Minibinder variants against the bacterial toxin MazF

Target, MazF: MYKQRDILLIPIPFTDLTSSKKRPVLVLSNDDYNSKTDDIIVVAITSNFTSKDYSVFITNSDLLEGNLKIDSCIRVDKIYTLAQNIVIKKFGEVNDDVMNRVKNKINELIK

Starting binder: NRLYRRLKGLVDNDDDAEQVLFFLNEMYGETKAEGPSKKNIKMLKELRSMIRKFAKMYREYAAAQ

In silico complex, binder last:
């Protein structure tokens, strides 16, 4: 169902007066894992941040699908396992260059 | 204000409004984490107001689908 490199929107509970928030995540887990389990492994995406270690910067030109209006960072140190059934929708997909940079940053984190 | 008009100009559909809401909520969280100051309290009020406006925009676009 969901594939590696997908950008997905997942829910965040309300904590104040604002409406329900959705946050973007990047799927790390490969297609074999995603097809055989009820889970996916993802990394968080944040908006408009430039100074974090273990981050990969992305702009709209880095997407194969979707429309990115605000430049973002992939936080490769914010790794989560999520149930596939909480996913709200697919927002887009990153290109190979981004995925390679993410893989390299993960390797730096765990080497 | 200048930030509001810039962000409003980015929104053409409900997906755009969601991106702006995510950005504003992250700014809100960062400003709140810096602690209370006269400047930060004013900024939090402005961010909350903008969040309400973009949440309304999101709902209007989503209803139009």
């Amino acid at each position: 169902m969901y594939k590696q490199r997908d950008i997905l929107l997942i829910p965040i509970p309300f904590t104040d007066l604002t409406s329900s928030k959705k946050r973007p995540v990047l799927v790390l887990s490969n297609d074999d894992y995603n097809s055989k389990t009820d889970d996916i492994i993802v990394v968080a995406i944040t908006s408009n941040f430039t100074s974090k270690d273990y981050s990969v910067f992305i702009t709209n030109s880095d997407l194969l699908e979707g429309n990115l209006k605000i430049d973002s960072c992939i936080r490769v140190d914010k790794i989560y396992t999520l149930a596939q059934n909480i996913v709200i929708k697919k927002f887009g997909e990153v290109n190979d260059d981004v995925m390679n940079r993410v893989k390299n940053k993960i390797n730096e984190l765990i080497k | 204000n200048r930030l509001y008009r810039r962000l409003k100009g980015l929104v053409d559909n409900d997906d755009d409004a969601e991106q702006v809401l995510f950005f504003l909520n992250e700014m809100y969280g960062e400003t709140k984490a810096e602690g209370p100051s006269k400047k930060n309290i004013k900024m939090l009020k402005e961010l909350r107001s903008m969040i309400r406006k973009f949440a309304k925009m999101y709902r209007e676009y989503a209803a139009a689908q």

None of these binders was made or assayed, so all structures and effects on binding are computed predictions.

1. Q19N/N25S weakened predicted binding relative to the starting design, which remained the template. On binder helix 2, Q19 had hydrogen-bonded to the backbone of target N67 and K69 and rested against L68, K69 and F91, while binder N25 lay against target K21. The variant could not be placed reliably on the target. The shorter asparagine may have fallen short of that backbone, but the two edits were not separated.

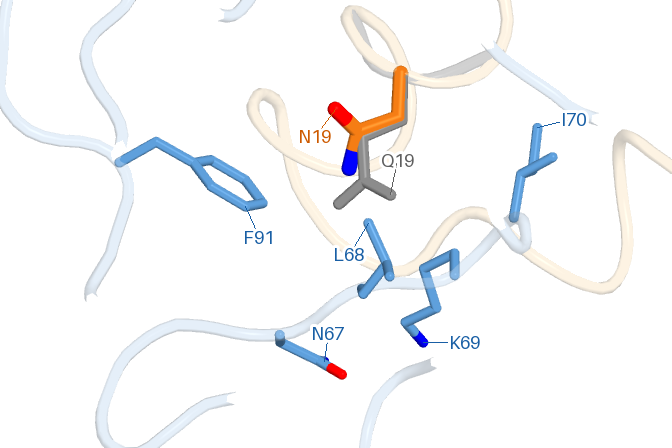
Q19N overlaid on the template's pose near target N67, L68, K69, I70 and F91, with the old side chain gray, the new one orange and target residues blue. The close-ups each come from a single predicted structure, whose polar contacts are dashed; the text counts only contacts that most of the models share.

2. F23Y made the modelled interaction much stronger, and this variant became the template. On helix 2, the tyrosine lay against target S47 and I70, just as the phenylalanine had. Elsewhere, binder E18 gained a hydrogen bond to the backbone of target K21, while binder F22 and R48 lost contact with target T46 and L17, respectively. A hydroxyl may suit this partly polar patch, though the contacts did not explain so large a gain.

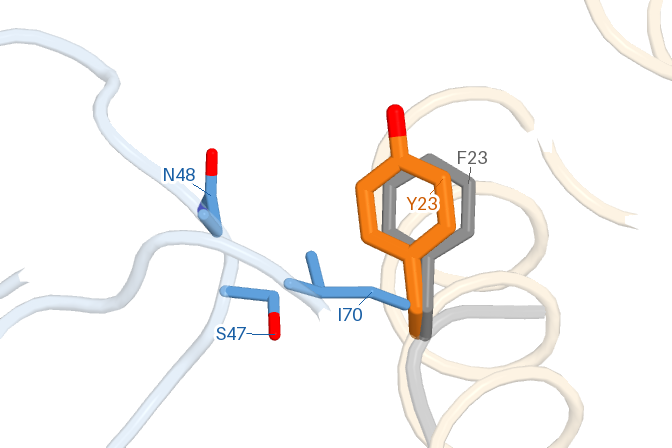
F23Y beside target S47, N48 and I70.

3. E18R/F22Y was strongly disfavored by the calculation and was dropped. Binder E18 had made hydrogen bonds along target S20, K21 and K22, and binder F22 had nestled against target I12, R23 and P24. No dependable binding mode emerged for the variant. Arginine could have been repelled by the target lysines, and the added hydroxyl could have crowded the site around the ring.

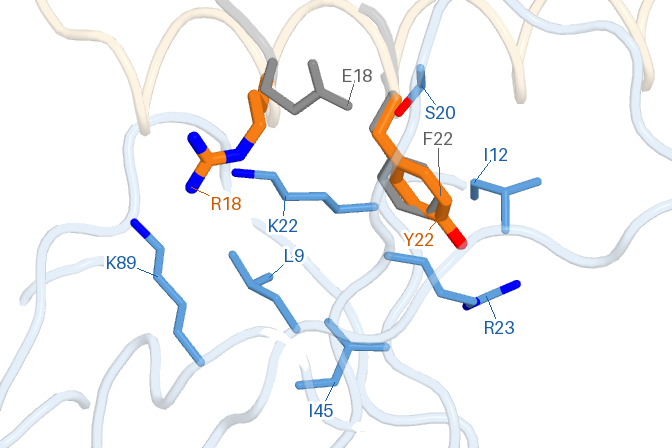
E18R/F22Y superimposed on the template's pose, with target L9, I12, S20, K22, R23, I45 and K89.

4. The predicted effect of I51M/Y58E was positive, and both helix 3 edits entered the template. Binder I51 had only grazed target S19, whereas M51 settled against target T18, as did binder R52. Binder F22 gained a contact with target S20, and binder E18 lost its hydrogen bond to that serine. Position 58 had no consistent partner before or after. The longer reach of methionine was a plausible cause, although neither edit was tried alone.

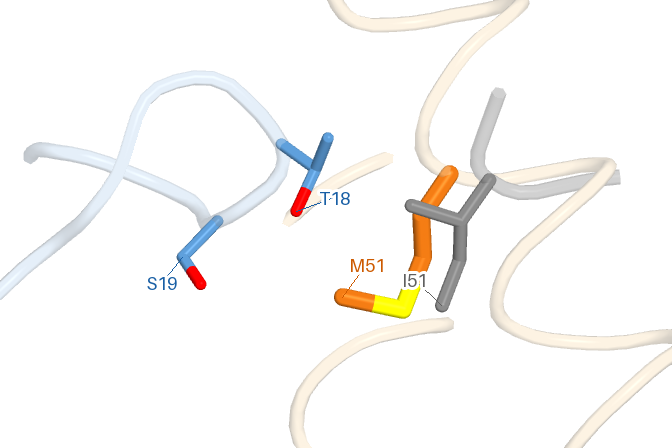
I51M next to target T18 and S19.

5. With L7Y/A55V, predicted binding was much weaker, and the template stayed as it was. On helix 1, L7 had brushed target I70, but Y7 found no lasting contact. On helix 3, A55 had been at the fringe of target L17 and T18, and V55 only skimmed L17. Binder L10 and F22 lost their packing against target K69 and S20, respectively. The bulkier side chains may have disturbed the fit between the binder's own helices.

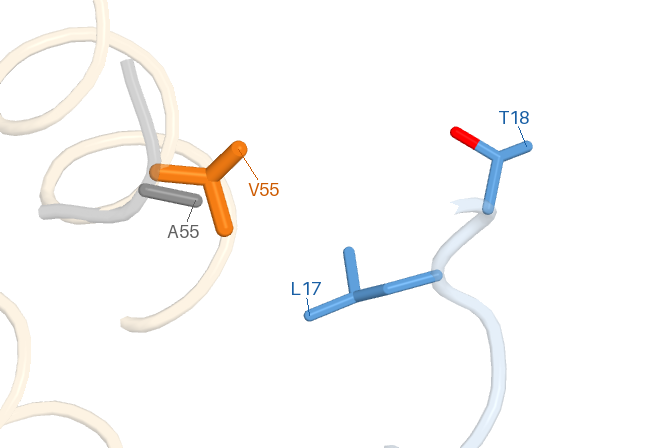
A55V near target L17 and T18.

6. E18T/N25Y was superior by the score and was carried forward. Binder T18 gave up the glutamate's hydrogen bonds to the target backbone and sat against target L9 and K22. Binder N25 had scarcely reached target S19 and S20, whereas Y25 lay on target I12 and T15. The binder shifted, loosening its contact with target T18 to S20 while its D15, Q19 and E26 gained packing against target F91, L68 and S47, respectively. Together the edits seem to have traded polar contacts for better coverage of nonpolar surface.

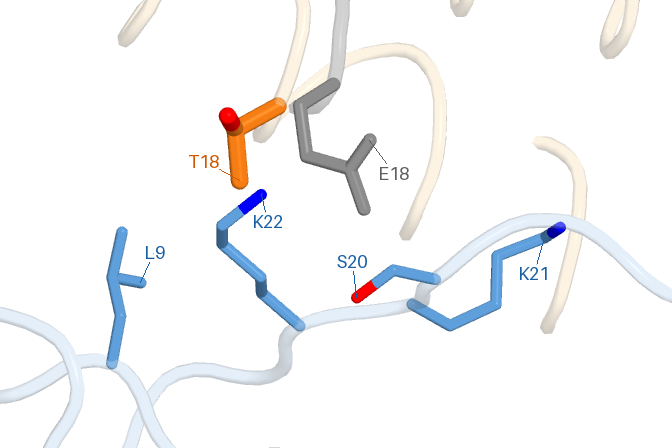
E18T with target L9, S20, K21 and K22.

7. F22Y/E58K had a large negative predicted effect and was not kept. In the template, binder F22 fitted against target I12, R23 and P24, and binder E58 now formed a salt bridge with target K22. The variant's position on the target was uncertain. Lysine would have turned that attraction into repulsion, but F22Y was also present in variant 3, so either edit could have been responsible.

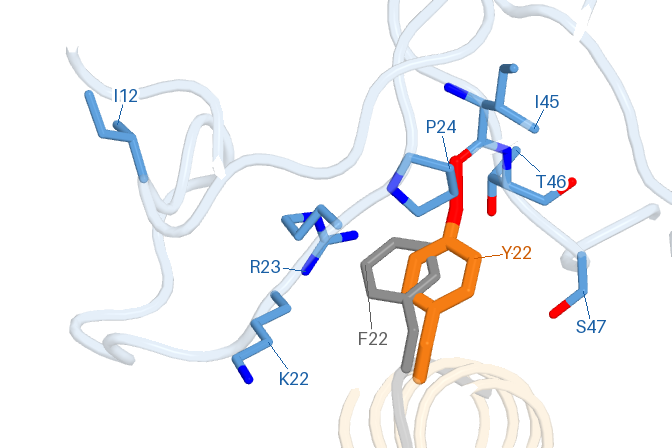
F22Y among target I12, K22, R23, P24, I45, T46 and S47.

8. N13D made the modelled interaction much weaker, so the template retained N13. This position lay in the binder loop between helices 1 and 2, and neither side chain made a persistent contact with the target. The contacts therefore offered no explanation. One possibility was that another negative charge among binder D12, D14, D15 and D16 unsettled the turn into helix 2.

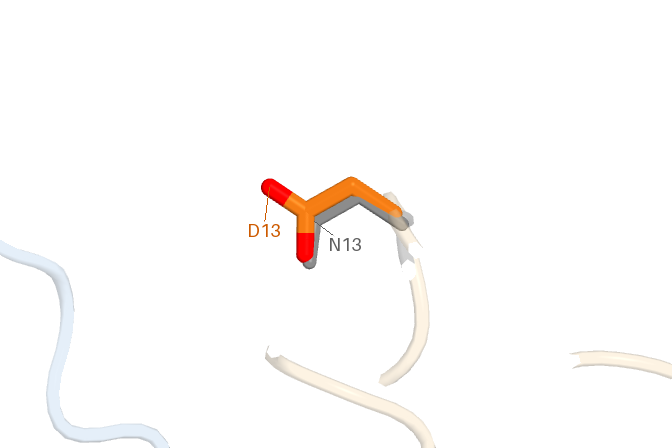
N13D on the binder, with no target residue near enough to be drawn.

9. The calculation disfavored Q19W/Y25F, and neither edit was adopted. Binder W19 spread over target I7, P24, I45, L68, I70 and F91 and hydrogen-bonded to S72, but lacked the glutamine's bonds to the backbone of N67 and K69. Binder F25 stayed on target I12 and exchanged T15 for L17. Broader hydrophobic contact apparently did not make up for losing those backbone bonds, the tyrosine hydroxyl, or both.

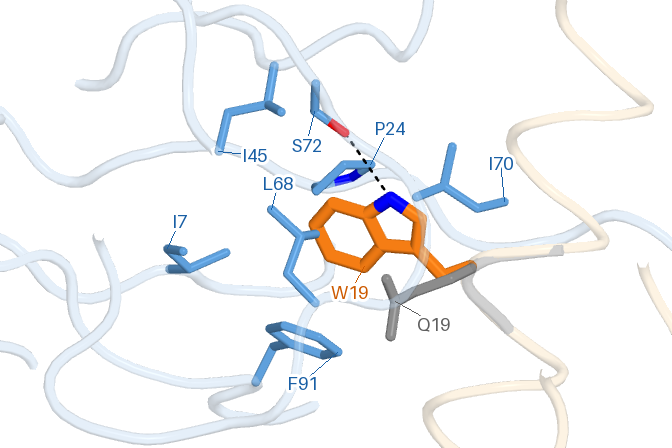
Q19W with target I7, P24, I45, L68, I70, S72 and F91.

10. D14E/M51I left predicted binding about the same, and the template was retained. At the start of helix 2, E14 lost the salt bridge that D14 had made with target K89. Binder I51 only grazed target L17, where M51 had rested. Meanwhile binder Y25 left target I12 for K21 and a hydrogen bond to S19. Either the lost contacts mattered little or the new ones compensated.

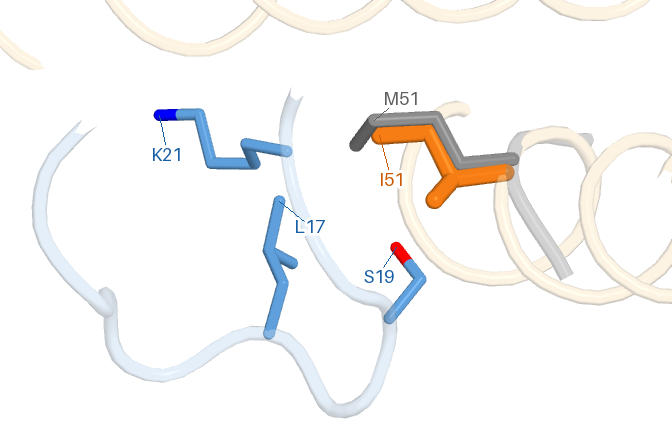
M51I near target L17, S19 and K21.

11. Y23R/R48Q was far inferior to the template by the score. Binder Y23 had covered target S47 and I70, and R48 on helix 3 had leaned on target L17. No reliable pose was found for the variant. A flexible, charged arginine was probably a poor substitute for a ring against isoleucine, although shortening residue 48 may also have contributed.

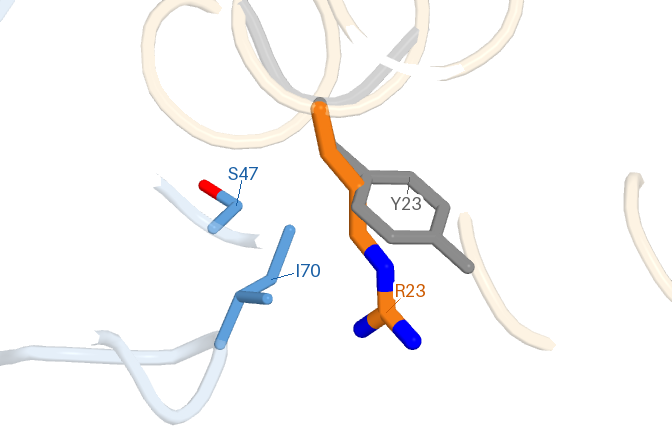
Y23R overlaid on the template's pose beside target S47 and I70.

12. E26D alone greatly weakened predicted binding and was set aside. On helix 2, E26 had lain along target T46 and S47 and hydrogen-bonded to the S47 backbone. With aspartate, the binder could not be positioned with confidence. Because the edit preserved the charge and removed just one methylene, side-chain reach appeared to be what mattered here.

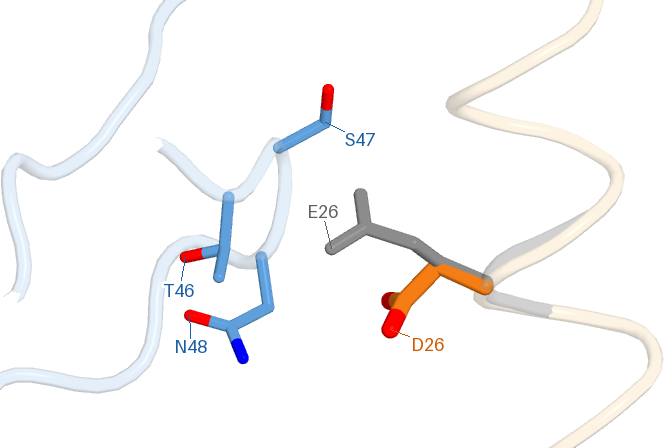
E26D superimposed on the template's pose near target T46, S47 and N48.

13. For D14G/R48W the predicted effect was strongly negative, leaving the template unchanged. Binder D14 had paired with target K89 and binder R48 had contacted target L17, but the variant had no well-defined placement. Variant 10 had lost the same salt bridge at no net cost, so likelier causes were glycine loosening the start of helix 2 or tryptophan crowding the space near L17.

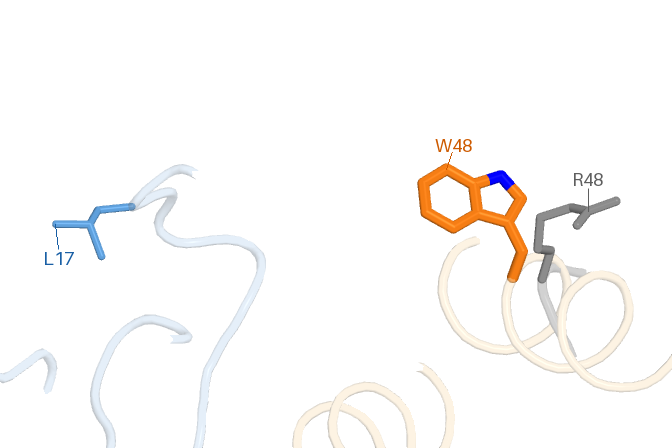
R48W beside target L17.

14. The modelled interaction became much weaker with Y23F/Y25I, and the template kept both tyrosines. Binder Y23 had met target S47 and I70, and binder Y25 had met target I12 and T15. The variant gave no trustworthy arrangement from which to read new contacts. Reversing the edit of variant 2 probably accounted for some of the loss, and a branched isoleucine may also have lacked the reach of Y25.

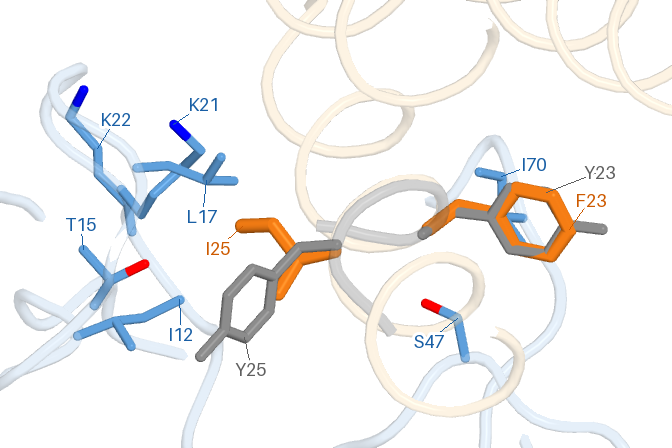
Y23F/Y25I overlaid on the template's pose, with target I12, T15, L17, K21, K22, S47 and I70.

15. E26D/K32R was heavily disfavored by the calculation and was discarded. Binder D26 still bonded to the backbone of target S47 and formed a salt bridge with R23, but no longer packed against T46 and S47. Farther along helix 2, R32 lost the salt bridge from K32 to target D16. The pose shifted, separating binder T18 from target L9 and binder M51 from target L17. Given variant 12, the shorter acid could have been enough to cause the decline.

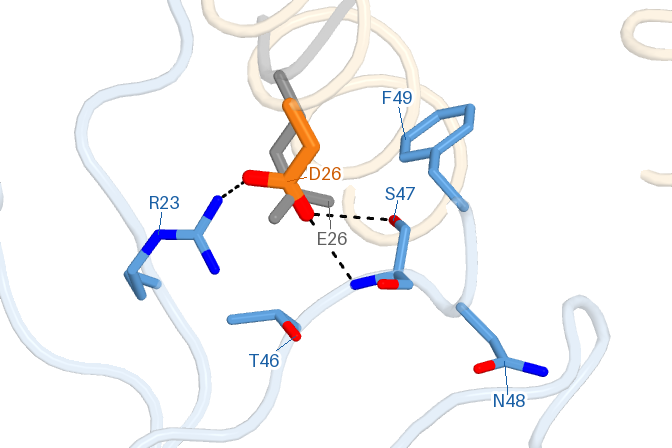
E26D with target R23, T46, S47, N48 and F49.

16. Predicted binding was weaker with D15W, so D15 stayed in the template. Early in helix 2, the aspartate had formed a salt bridge with target K89 and touched F91. Tryptophan kept F91, added target L9 and hydrogen-bonded to the N67 backbone, while binder E30 gained a hydrogen bond to target N48. The charge pair, or the stabilizing effect of an acid near a helix's start, may have been worth more than these additions.

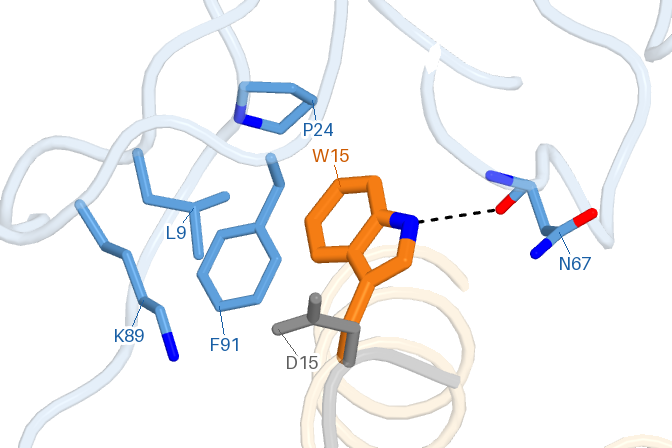
D15W among target L9, P24, N67, K89 and F91.

17. Q19Y/F22V was much inferior by the score and did not replace the template. Like W19 earlier, binder Y19 hydrogen-bonded to target S72 instead of the N67 and K69 backbone, and it lay against P24, L68, I70 and F91. Binder V22 retained target P24 but lost I12 and R23. Binder Y25 moved from target I12 to K21, binder M51 left target L17, and binder E26 gained a salt bridge with target R23. Lost backbone bonds and an underfilled site at position 22 were both plausible causes.

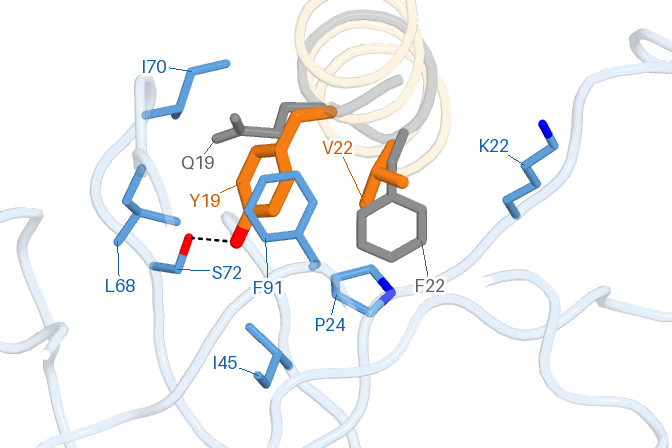
Q19Y/F22V with target K22, P24, I45, L68, I70, S72 and F91.

The best design overall was variant 6, which carried E18T/F23Y/N25Y/I51M/Y58E. Its predicted binding was much stronger than that of the starting design, and its interface was modelled with confidence.

Final binder: NRLYRRLKGLVDNDDDATQVLFYLYEMYGETKAEGPSKKNIKMLKELRSMMRKFAKMEREYAAAQ

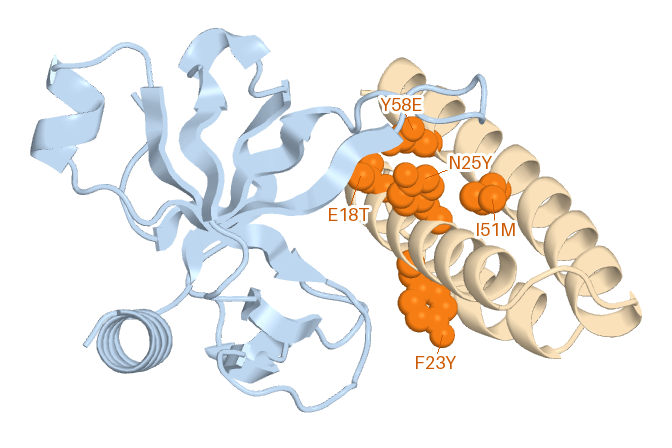
The whole final complex, with the target pale blue, the binder pale orange and side chains that differ from the start shown as orange spheres.

Against MazF, the predictions favored an interface carried mainly by binder helix 2. Single edits supported tyrosine over phenylalanine at position 23, against target S47 and I70; glutamate over aspartate at 26, reaching the target S47 backbone; and aspartate over tryptophan at 15, paired with target K89. Paired edits pointed less directly to glutamine at 19 for the backbone of target N67 and K69, and to phenylalanine at 22 against target I12, R23 and P24. They also favored a small threonine at 18 together with tyrosine at 25, covering target L9, I12 and T15.

Around this center, the favored design set binder acids opposite target K22, K69 and K89, binder K32 opposite target D16, and binder R48 and M51 against target L17, although D14E/M51I was tolerated. The predictions argued against shortening E26, placing aspartate at loop position 13, and variants that replaced Q19 or F22, introduced positive charge near target K22, or added bulk at binder positions 7 and 55. Large aromatics that gained contacts at the expense of a salt bridge or backbone hydrogen bonds appeared only in variants with weaker predicted binding.